An antibody Fv against an Oscillatoriales NAD-dependent epimerase/dehydratase family protein

The binder covers a surface built around a β-strand, with loops and part of a helix on its flanks, where leucines, valines and a tyrosine lie among charged side chains. The target is an NAD-dependent epimerase/dehydratase family protein from Oscillatoriales, and the sequence used may be only one domain of it. The binder is an antibody Fv, whose heavy chain (HC) and light chain (LC) are each numbered sequentially. All structures and binding changes here are computed, not measured.

Target sequence: MKAFVTGANGFTGSNLVKAIQQQGYLVKGLVRKSSNLSRLANCDLELVYADLTNRQVLQEGMADVDTVDLLQK

Starting Fv: VH: QVQLKQSGAELMKPGASVKISCKATGYTFTGYYMEWVKQRPGHGLEWIGEIFPGDGDTNYNEKFKGKATLTADTSSNTAYMQLSSLTSEDSAVYYCARNLQLLTGGLIYSLLEFWGQGTSVTVSS VL: DIQLTQSPASLSASVGETVTITCRASGNIGIGLAWYQQKQGKSPQLLVYNANKLEDGVPSRFSGSGSGTQYSLKINSLQPEDFGNYYCQHTEGLPLTFGGGTKLELK

Predicted structure:
Amino acid sequence: MKAFVTGANGFTGSNLVKAIQQQGYLVKGLVRKSSNLSRLANCDLELVYADLTNRQVLQEGMADVDTVDLLQK
Amino acid sequence: QVQLKQSGAELMKPGASVKISCKATGYTFTGYYMEWVKQRPGHGLEWIGEIFPGDGDTNYNEKFKGKATLTADTSSNTAYMQLSSLTSEDSAVYYCARNLQLLTGGLIYSLLEFWGQGTSVTVSS
Amino acid sequence: DIQLTQSPASLSASVGETVTITCRASGNIGIGLAWYQQKQGKSPQLLVYNANKLEDGVPSRFSGSGSGTQYSLKINSLQPEDFGNYYCQHTEGLPLTFGGGTKLELK
Repeated sequence: MKAFVTGANGFTGSNLVKAIQQQGYLVKGLVRKSSNLSRLANCDLELVYADLTNRQVLQEGMADVDTVDLLQK
Repeated sequence: QVQLKQSGAELMKPGASVKISCKATGYTFTGYYMEWVKQRPGHGLEWIGEIFPGDGDTNYNEKFKGKATLTADTSSNTAYMQLSSLTSEDSAVYYCARNLQLLTGGLIYSLLEFWGQGTSVTVSS
Repeated sequence: DIQLTQSPASLSASVGETVTITCRASGNIGIGLAWYQQKQGKSPQLLVYNANKLEDGVPSRFSGSGSGTQYSLKINSLQPEDFGNYYCQHTEGLPLTFGGGTKLELK
């Protein structure tokens, strides 16, 4: 099972990543290339780079996942 | 489906330059690093460098600085590698590969999950 | 930079045999090791990542193990399609580095 989490490096996103991977999901995390990843230090995930307005990255990131969680803030 | 299609084989003279293309389809070109790898006959694999097409940022293996130049054209979803001042040592198969970056335990691990078919460059004497 | 030493450089085996290929790192790389298979005339294909995790679609007869500086790829019950070249890769940070390769040939 795969999940796609936008804003994965933020406070809400990183806690969501931790919760989802504890349920046994593989996680794709959307971050910017310049993002601080310190909140993800204890997480396991695939990194996808872009900002939230890039529709192509969002489409590709969602192509092989079972659950989508979009954080638009 | 992720696909990387490279340009065809090149027969080159010493001292010339060659530009190899790698056209990406099936994913967002600007969201992943593209890696370039050299393989000489009977030798292993050597990492040349990488480019992030989203901003044009590059990192090179020190051995290839001054030899290889990596660029990307986001309008055609194509990465390029130019090799300059060709010698017989540049005769090899060159691959592009998309970097899958995994974050595990606070560290980033680079995996080459998708590869182009390779481009043979032969430098004649 | 991390250097990887593979052994053996070549190996002859029969279909149905079990073989082990090794990769030694010049320093501690933890889980930062991947294995690739390259069949004659084709591109490398990822088999194992993070030392012991199989890539999707890779048969379960392949297994990776090791930690620190010593790593192995084991292939149980070799099949005809398993012959070719195998490479290890250091995956953490830059530069990316590869082992010298192991050629697995039909006896």

At the outset, HC CDR-H3 runs alongside the target's strand, making backbone hydrogen bonds to Leu45 and Leu47. CDR-H2 meets target Lys33 and Tyr49, and CDR-H1 reaches the helix at Gln56 and Val57. Each round is compared with the parent sequence, meaning the best design up to that point.

1. With HC G31L + G105Q + G106Y, the binder is predicted to hold the target far less firmly than the parent sequence does. In the parent, HC Gly31 in CDR-H1 grazes target Tyr49, Gly105 in CDR-H3 lies lightly against Ala41, Cys43 and Asp44, and Gly106 shares a backbone hydrogen bond with Ala41. The variant cannot be placed reliably on the target. Glycine permits close approaches and unusual backbone angles, so the added side chains may crowd or distort a loop, but no single mutation can be blamed. All three are discarded.

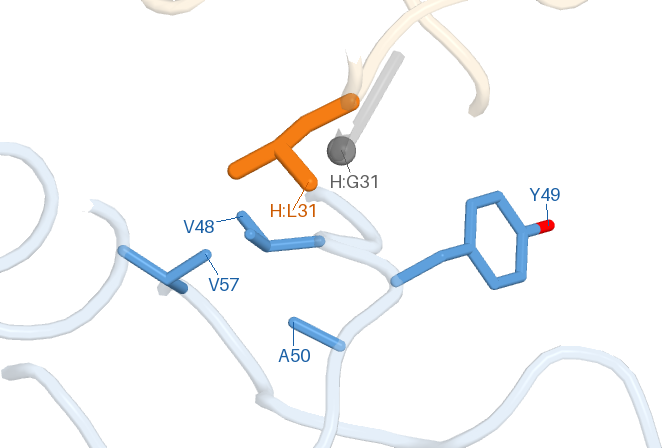
HC G31L near target Val48, Tyr49, Ala50 and Val57, with the old side chain in gray, the new one in orange and target residues in blue. These views use one predicted model apiece and draw its polar contacts as dashes; a bond that most other predictions lack is treated as absent in the text.

2. The HC G31N + D55V variant is expected to show much weaker binding than the parent sequence. Again no dependable bound arrangement emerges. Valine cannot make the salt bridge that HC Asp55, in CDR-H2, forms with target Lys33, and asparagine brings a polar amide close to Val48 and Tyr49. Either mismatch could contribute, and the parent is retained.

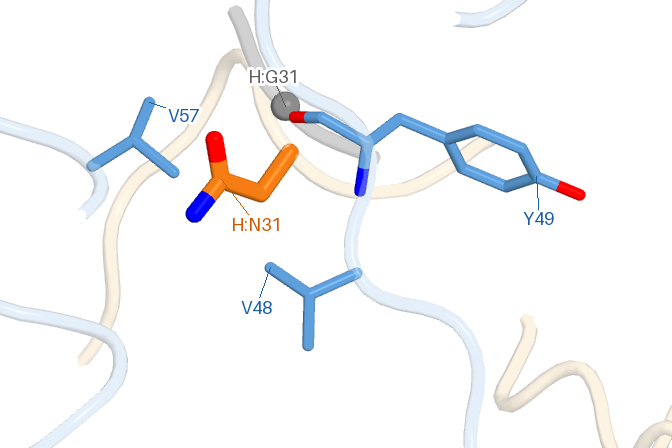
HC G31N near target Val48, Tyr49 and Val57.

3. Set against the parent sequence, the HC R98N variant is predicted to bind about the same. Neither arginine nor asparagine at this position, at the base of CDR-H3, is in sustained contact with the target, which may be why the charge is dispensable. A hydrogen bond appears between HC Tyr32 and target Glu46 without evident benefit. The mutation is not kept.

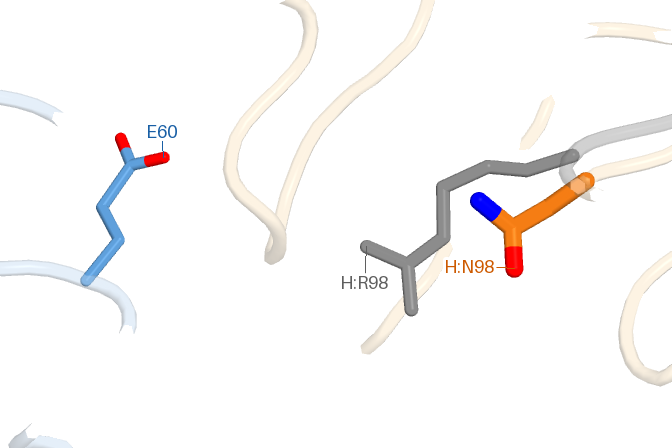
HC R98N and target Glu60.

4. For HC T104V, the predicted affinity is level with that of the parent sequence. Thr104 in CDR-H3 only brushes target Cys43 and Asp44, while valine settles against Asp44. The two side chains have nearly the same shape, and a nonpolar contact with an acidic residue probably offers little. Threonine stays.

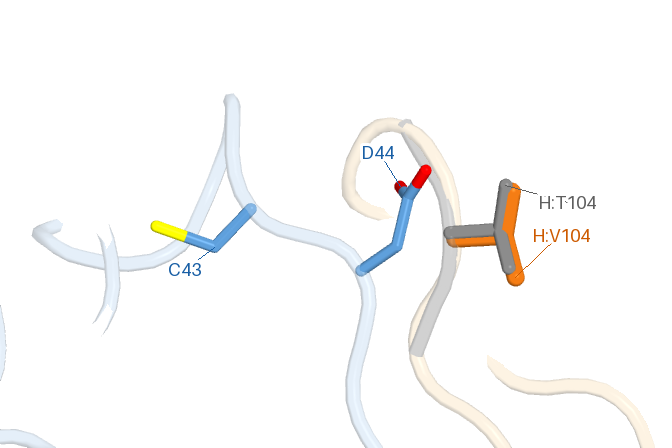
HC T104V beside target Cys43 and Asp44.

5. Modelled binding after HC L102F + L103V + I108D is far weaker. In the parent's CDR-H3, Leu102 rests on target Glu46, Leu103 nestles among Leu40, Leu45 and Leu47, and Ile108 also covers Leu47. No convincing complex is found for the variant. Shortening residue 103 and putting a charge at 108 plausibly spoil the fit to this leucine patch, although the phenylalanine may share the responsibility. The set is dropped.

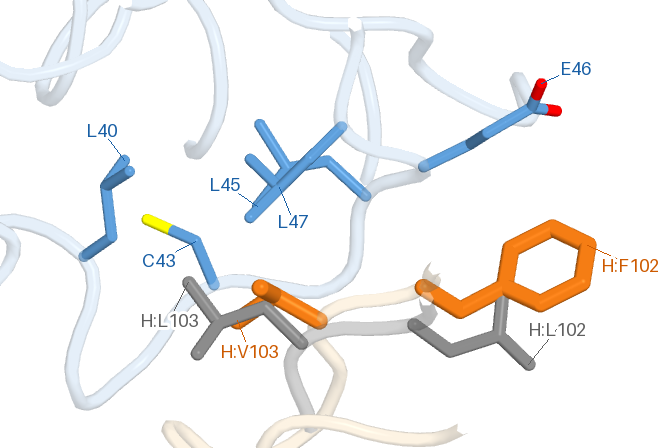
HC L102F + L103V with target Leu40, Cys43, Leu45, Glu46 and Leu47.

6. Carrying HC L103W, the binder is expected to bind better than the parent sequence. Tryptophan preserves the leucine's contacts with target Leu40, Leu45 and Leu47, as well as its backbone hydrogen bond to Leu45. It also reaches Leu37 and forms a hydrogen bond to the backbone of Leu40, while neighbouring HC Thr104 now lies against Asp44 and hydrogen-bonds to it. The patch appears to have room for an indole, which offers both a broad nonpolar face and an NH donor. This variant becomes the parent sequence.

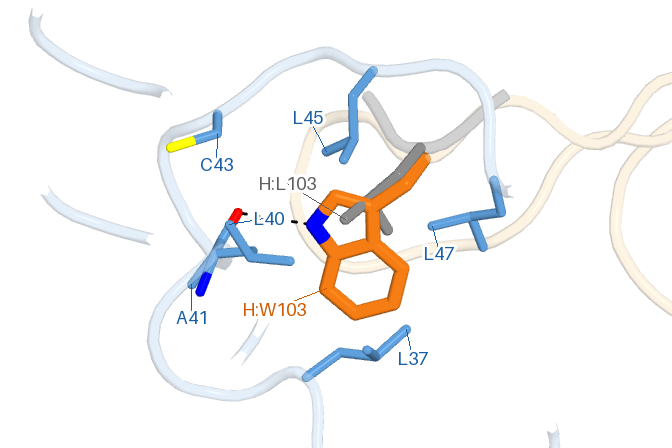
HC L103W among target Leu37, Leu40, Ala41, Cys43, Leu45 and Leu47.

7. With HC T28Y + D55A + I108P, the binder is predicted to hold the target less firmly. In the current parent, HC Thr28 hydrogen-bonds to target Glu60 and the backbone of Gln56, whereas tyrosine merely leans on Val48, Val57 and Glu60. HC Ala55 gives up the salt bridge to Lys33, Pro108 loses touch with Leu47, and Leu102 comes away from Glu46. A new contact between HC Tyr32 and Val48 seems too little to compensate. The cost cannot be divided among the mutations, and none is kept.

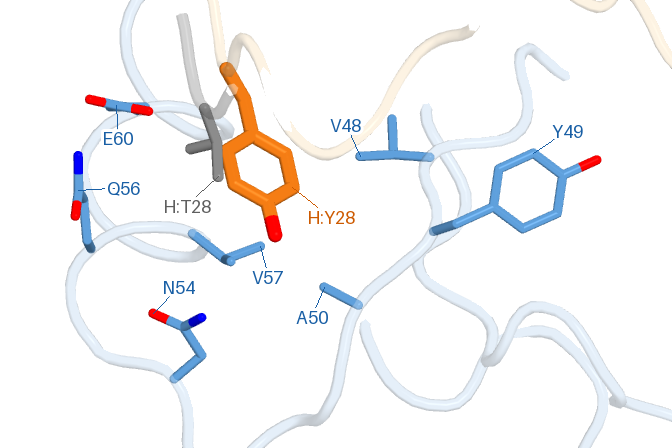
HC T28Y near target Val48, Tyr49, Gln56, Val57 and Glu60.

8. The HC F52E variant is predicted to bind more weakly than the parent sequence. Phe52 in CDR-H2 lies against both target Lys33 and Tyr49, and glutamate exchanges that packing for a salt bridge to Lys33. HC Tyr32 and Tyr33 pick up contacts with Val48 and Tyr49, respectively, while Thr28 loses its backbone hydrogen bond to Glu60. Since HC Asp55 and Asp57 already serve the lysine, another acid is probably worth less than the nonpolar ring it displaces. Phenylalanine remains.

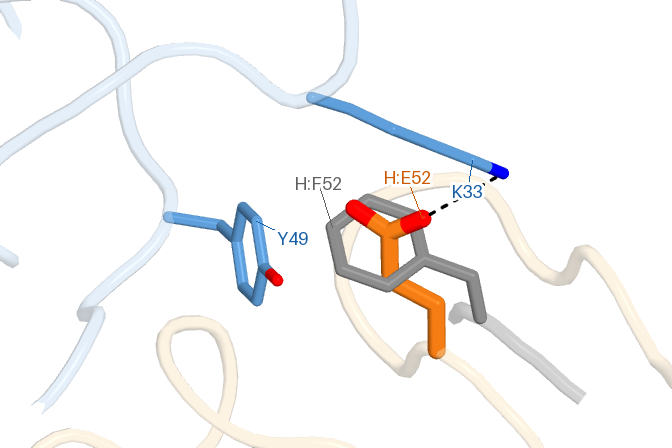
HC F52E beside target Lys33 and Tyr49.

9. Between the HC F52H variant and the parent sequence, the variant is the weaker predicted binder. Histidine makes only glancing contact with target Tyr49 and no longer packs against Lys33. Its ring is smaller and more polar than that of phenylalanine. Together with the glutamate result, this suggests that position 52 needs a sizeable hydrophobic surface, which aromaticity alone does not supply. The parent is unchanged.

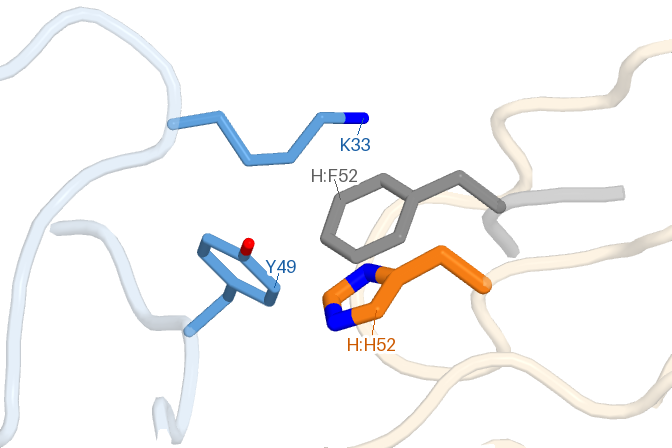
HC F52H beside target Lys33 and Tyr49.

10. HC G106V gives a large loss of predicted affinity. Gly106 makes only slight contact with target Ala41 in this parent, yet with valine there is no trustworthy placement of the binder. The contacts do not account for so large an effect. CDR-H3 may need glycine's flexibility or small size here, which would also fit the tyrosine substitution in round 1. Glycine is retained.

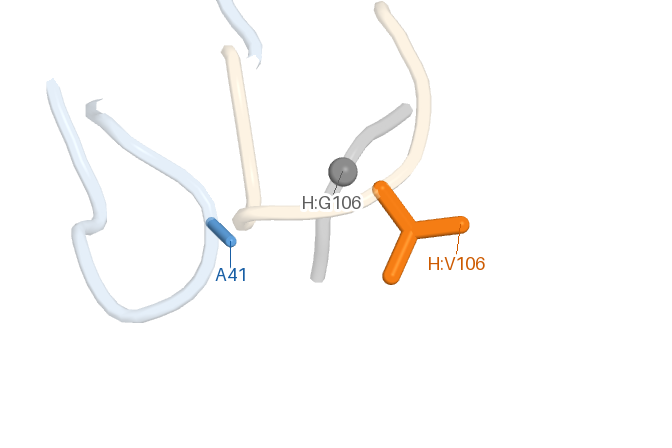
HC G106V near target Ala41.

11. Computed binding after HC T28A + G31I + L100R is stronger. Where glycine hardly met target Tyr49, HC Ile31 packs against Val48 and Tyr49 and forms a backbone hydrogen bond with the latter. HC Tyr32 gains a hydrogen bond to target Lys28 and a contact with Val48, and Tyr33 meets Tyr49. Ala28 gives up the threonine's hydrogen bonds and touches only Glu60, while Arg100 rests on Glu46 much as leucine did.

Closer seating of CDR-H1 on the strand is a plausible explanation, though no mutation is isolated. Position 31 can evidently accept a side chain, so the losses in rounds 1 and 2 may reflect the particular residue or its companions. All three mutations enter the parent sequence.

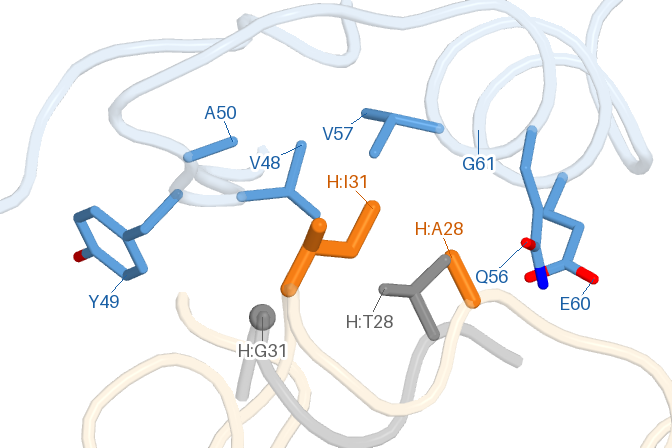
HC T28A + G31I with target Val48, Tyr49, Ala50, Gln56, Val57, Glu60 and Gly61.

12. Carrying HC D57E, the binder is expected to bind much like the parent sequence. Both acids form a salt bridge from CDR-H2 to target Lys33, whose long, flexible side chain can probably adjust to the extra methylene. Aspartate is kept.

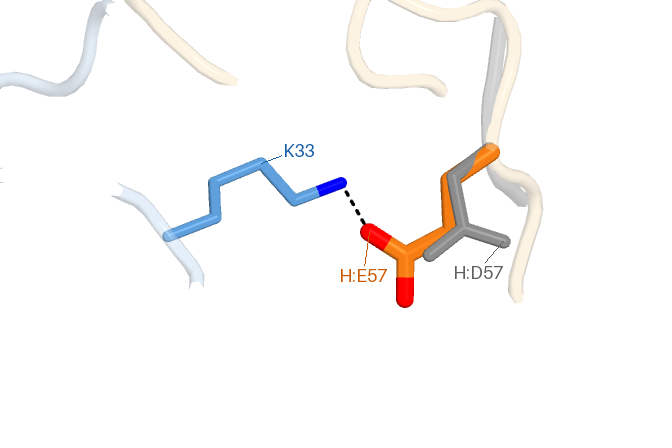
HC D57E and target Lys33.

13. With HC Q101K + HC L107T + LC E55A, the modelled binder holds the target far less firmly. In CDR-H3, Lys101 keeps the backbone hydrogen bond to target Leu47 and the packing on Tyr49, but lacks glutamine's hydrogen bond to that tyrosine. HC residue 107 and LC residue 55, in CDR-L2, have no lasting target contact before or after mutation. HC Thr104 parts from Asp44, while Gly106 recovers its backbone hydrogen bond to Ala41. These modest shifts do not readily explain the size of the loss. The variant is discarded.

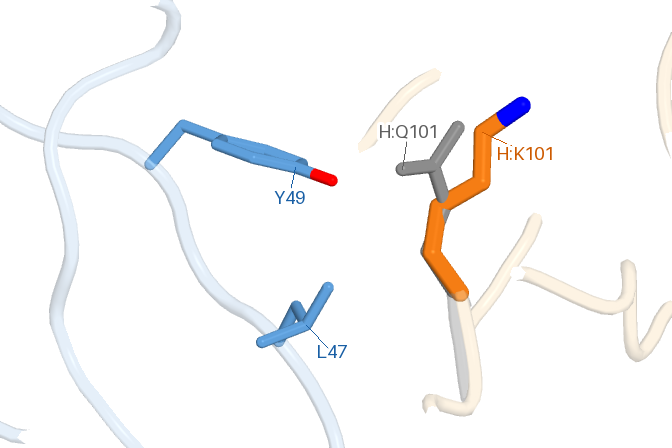
HC Q101K beside target Leu47 and Tyr49.

14. The HC Y27T + Q101K variant is expected to show stronger binding than the parent sequence. HC Lys101 again retains the contacts with target Leu47 and Tyr49, apart from the hydrogen bond to Tyr49. Thr27 in CDR-H1 only skims Glu60 and Ala63, much as tyrosine skimmed Glu60. However, HC Phe29 and Thr30 now hydrogen-bond to Glu60 through their backbones, and Thr30 does so through its side chain too.

The smaller residue at 27 may let the loop settle around the carboxylate, although the credit belongs to the pair. Lys101 is clearly not sufficient to cause the loss in round 13. Both mutations are carried into the parent sequence.

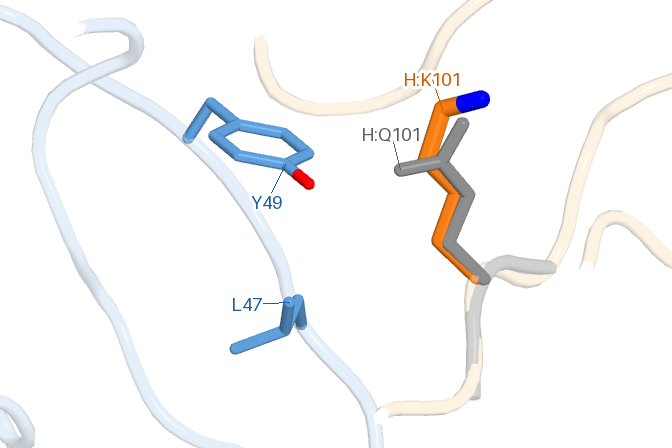
HC Q101K with target Leu47 and Tyr49.

15. Comparing the HC L107T variant with the parent sequence, the two are predicted to bind about equally. Neither side chain at this CDR-H3 position consistently reaches the target. HC Thr104 loses its hydrogen bond and packing with target Asp44, which suggests that those contacts contribute little. Leucine stays.

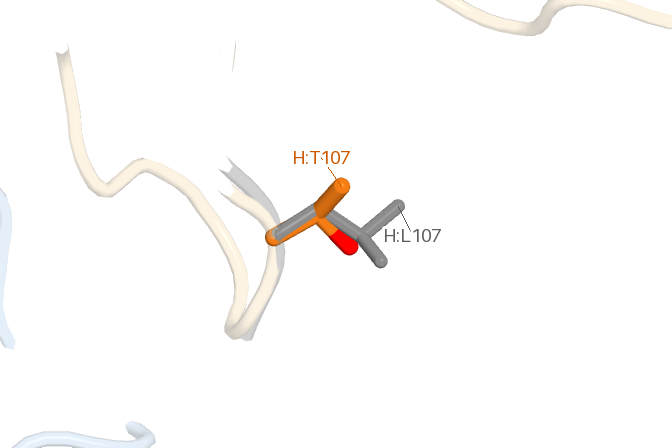
HC L107T, with no target residue close enough to be drawn.

16. For HC D57E + HC L107T + LC E55A, predicted affinity falls. HC Glu57 maintains the salt bridge to target Lys33, and the other two positions remain out of steady contact. HC Thr104 again leaves Asp44, to which Gly105 now makes a backbone hydrogen bond. HC Arg100 gains a salt bridge to Glu46 but also approaches the like-charged target Lys2.

Each HC mutation is roughly neutral alone, so suspicion falls on LC E55A, which is also present in round 13. It might disturb the support of CDR-H3, but it is never tested singly, and a combined effect remains possible. The parent is retained.

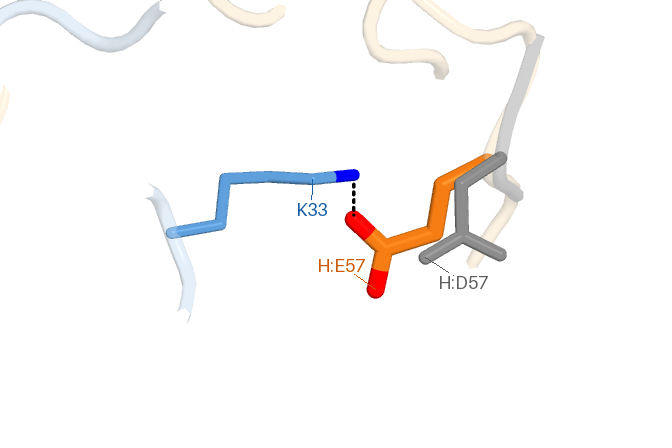
HC D57E beside target Lys33.

The best design overall is that of round 14, carrying HC Y27T + T28A + G31I + L100R + Q101K + L103W with an unchanged LC. It is predicted to bind far better than the starting Fv, with moderate confidence in the modelled interface.

Final Fv: VH: QVQLKQSGAELMKPGASVKISCKATGTAFTIYYMEWVKQRPGHGLEWIGEIFPGDGDTNYNEKFKGKATLTADTSSNTAYMQLSSLTSEDSAVYYCARNRKLWTGGLIYSLLEFWGQGTSVTVSS VL: DIQLTQSPASLSASVGETVTITCRASGNIGIGLAWYQQKQGKSPQLLVYNANKLEDGVPSRFSGSGSGTQYSLKINSLQPEDFGNYYCQHTEGLPLTFGGGTKLELK

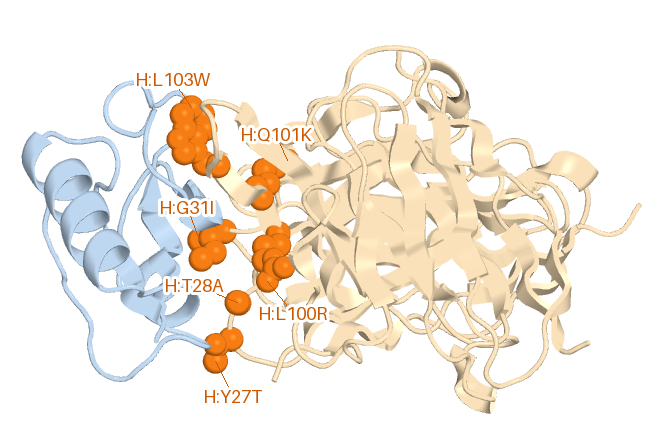
The whole final complex, with the target in pale blue, the binder in pale orange and side chains that differ from the start as orange spheres.

The predictions favor an interface carried by the HC loops, with backbone hydrogen bonds from residues 103, 101 and 31 to target Leu45, Leu47 and Tyr49. The clearest preference is for tryptophan at HC 103, covering target Leu37, Leu40, Leu45 and Leu47, with a nonpolar Ile108 alongside. HC 52 does best as phenylalanine against Lys33 and Tyr49, accompanied by acids at 55 and 57, of which the latter can be aspartate or glutamate. In CDR-H1, the favored combination has small residues at 27 and 28, hydrogen bonds from 29 and 30 to target Glu60, and isoleucine at 31 over Val48 and Tyr49. That combination, like HC Arg100 and Lys101, is supported only by mutations made together.

The predictions argue against replacing HC Gly106 with a bulky residue or putting a polar one at HC 52. Less certainly, they discourage shrinking HC 103, introducing a charge or proline at HC 108, and removing the acid at HC 55 or LC 55. The mutations tried singly at HC 98, 104 and 107 make little predicted difference.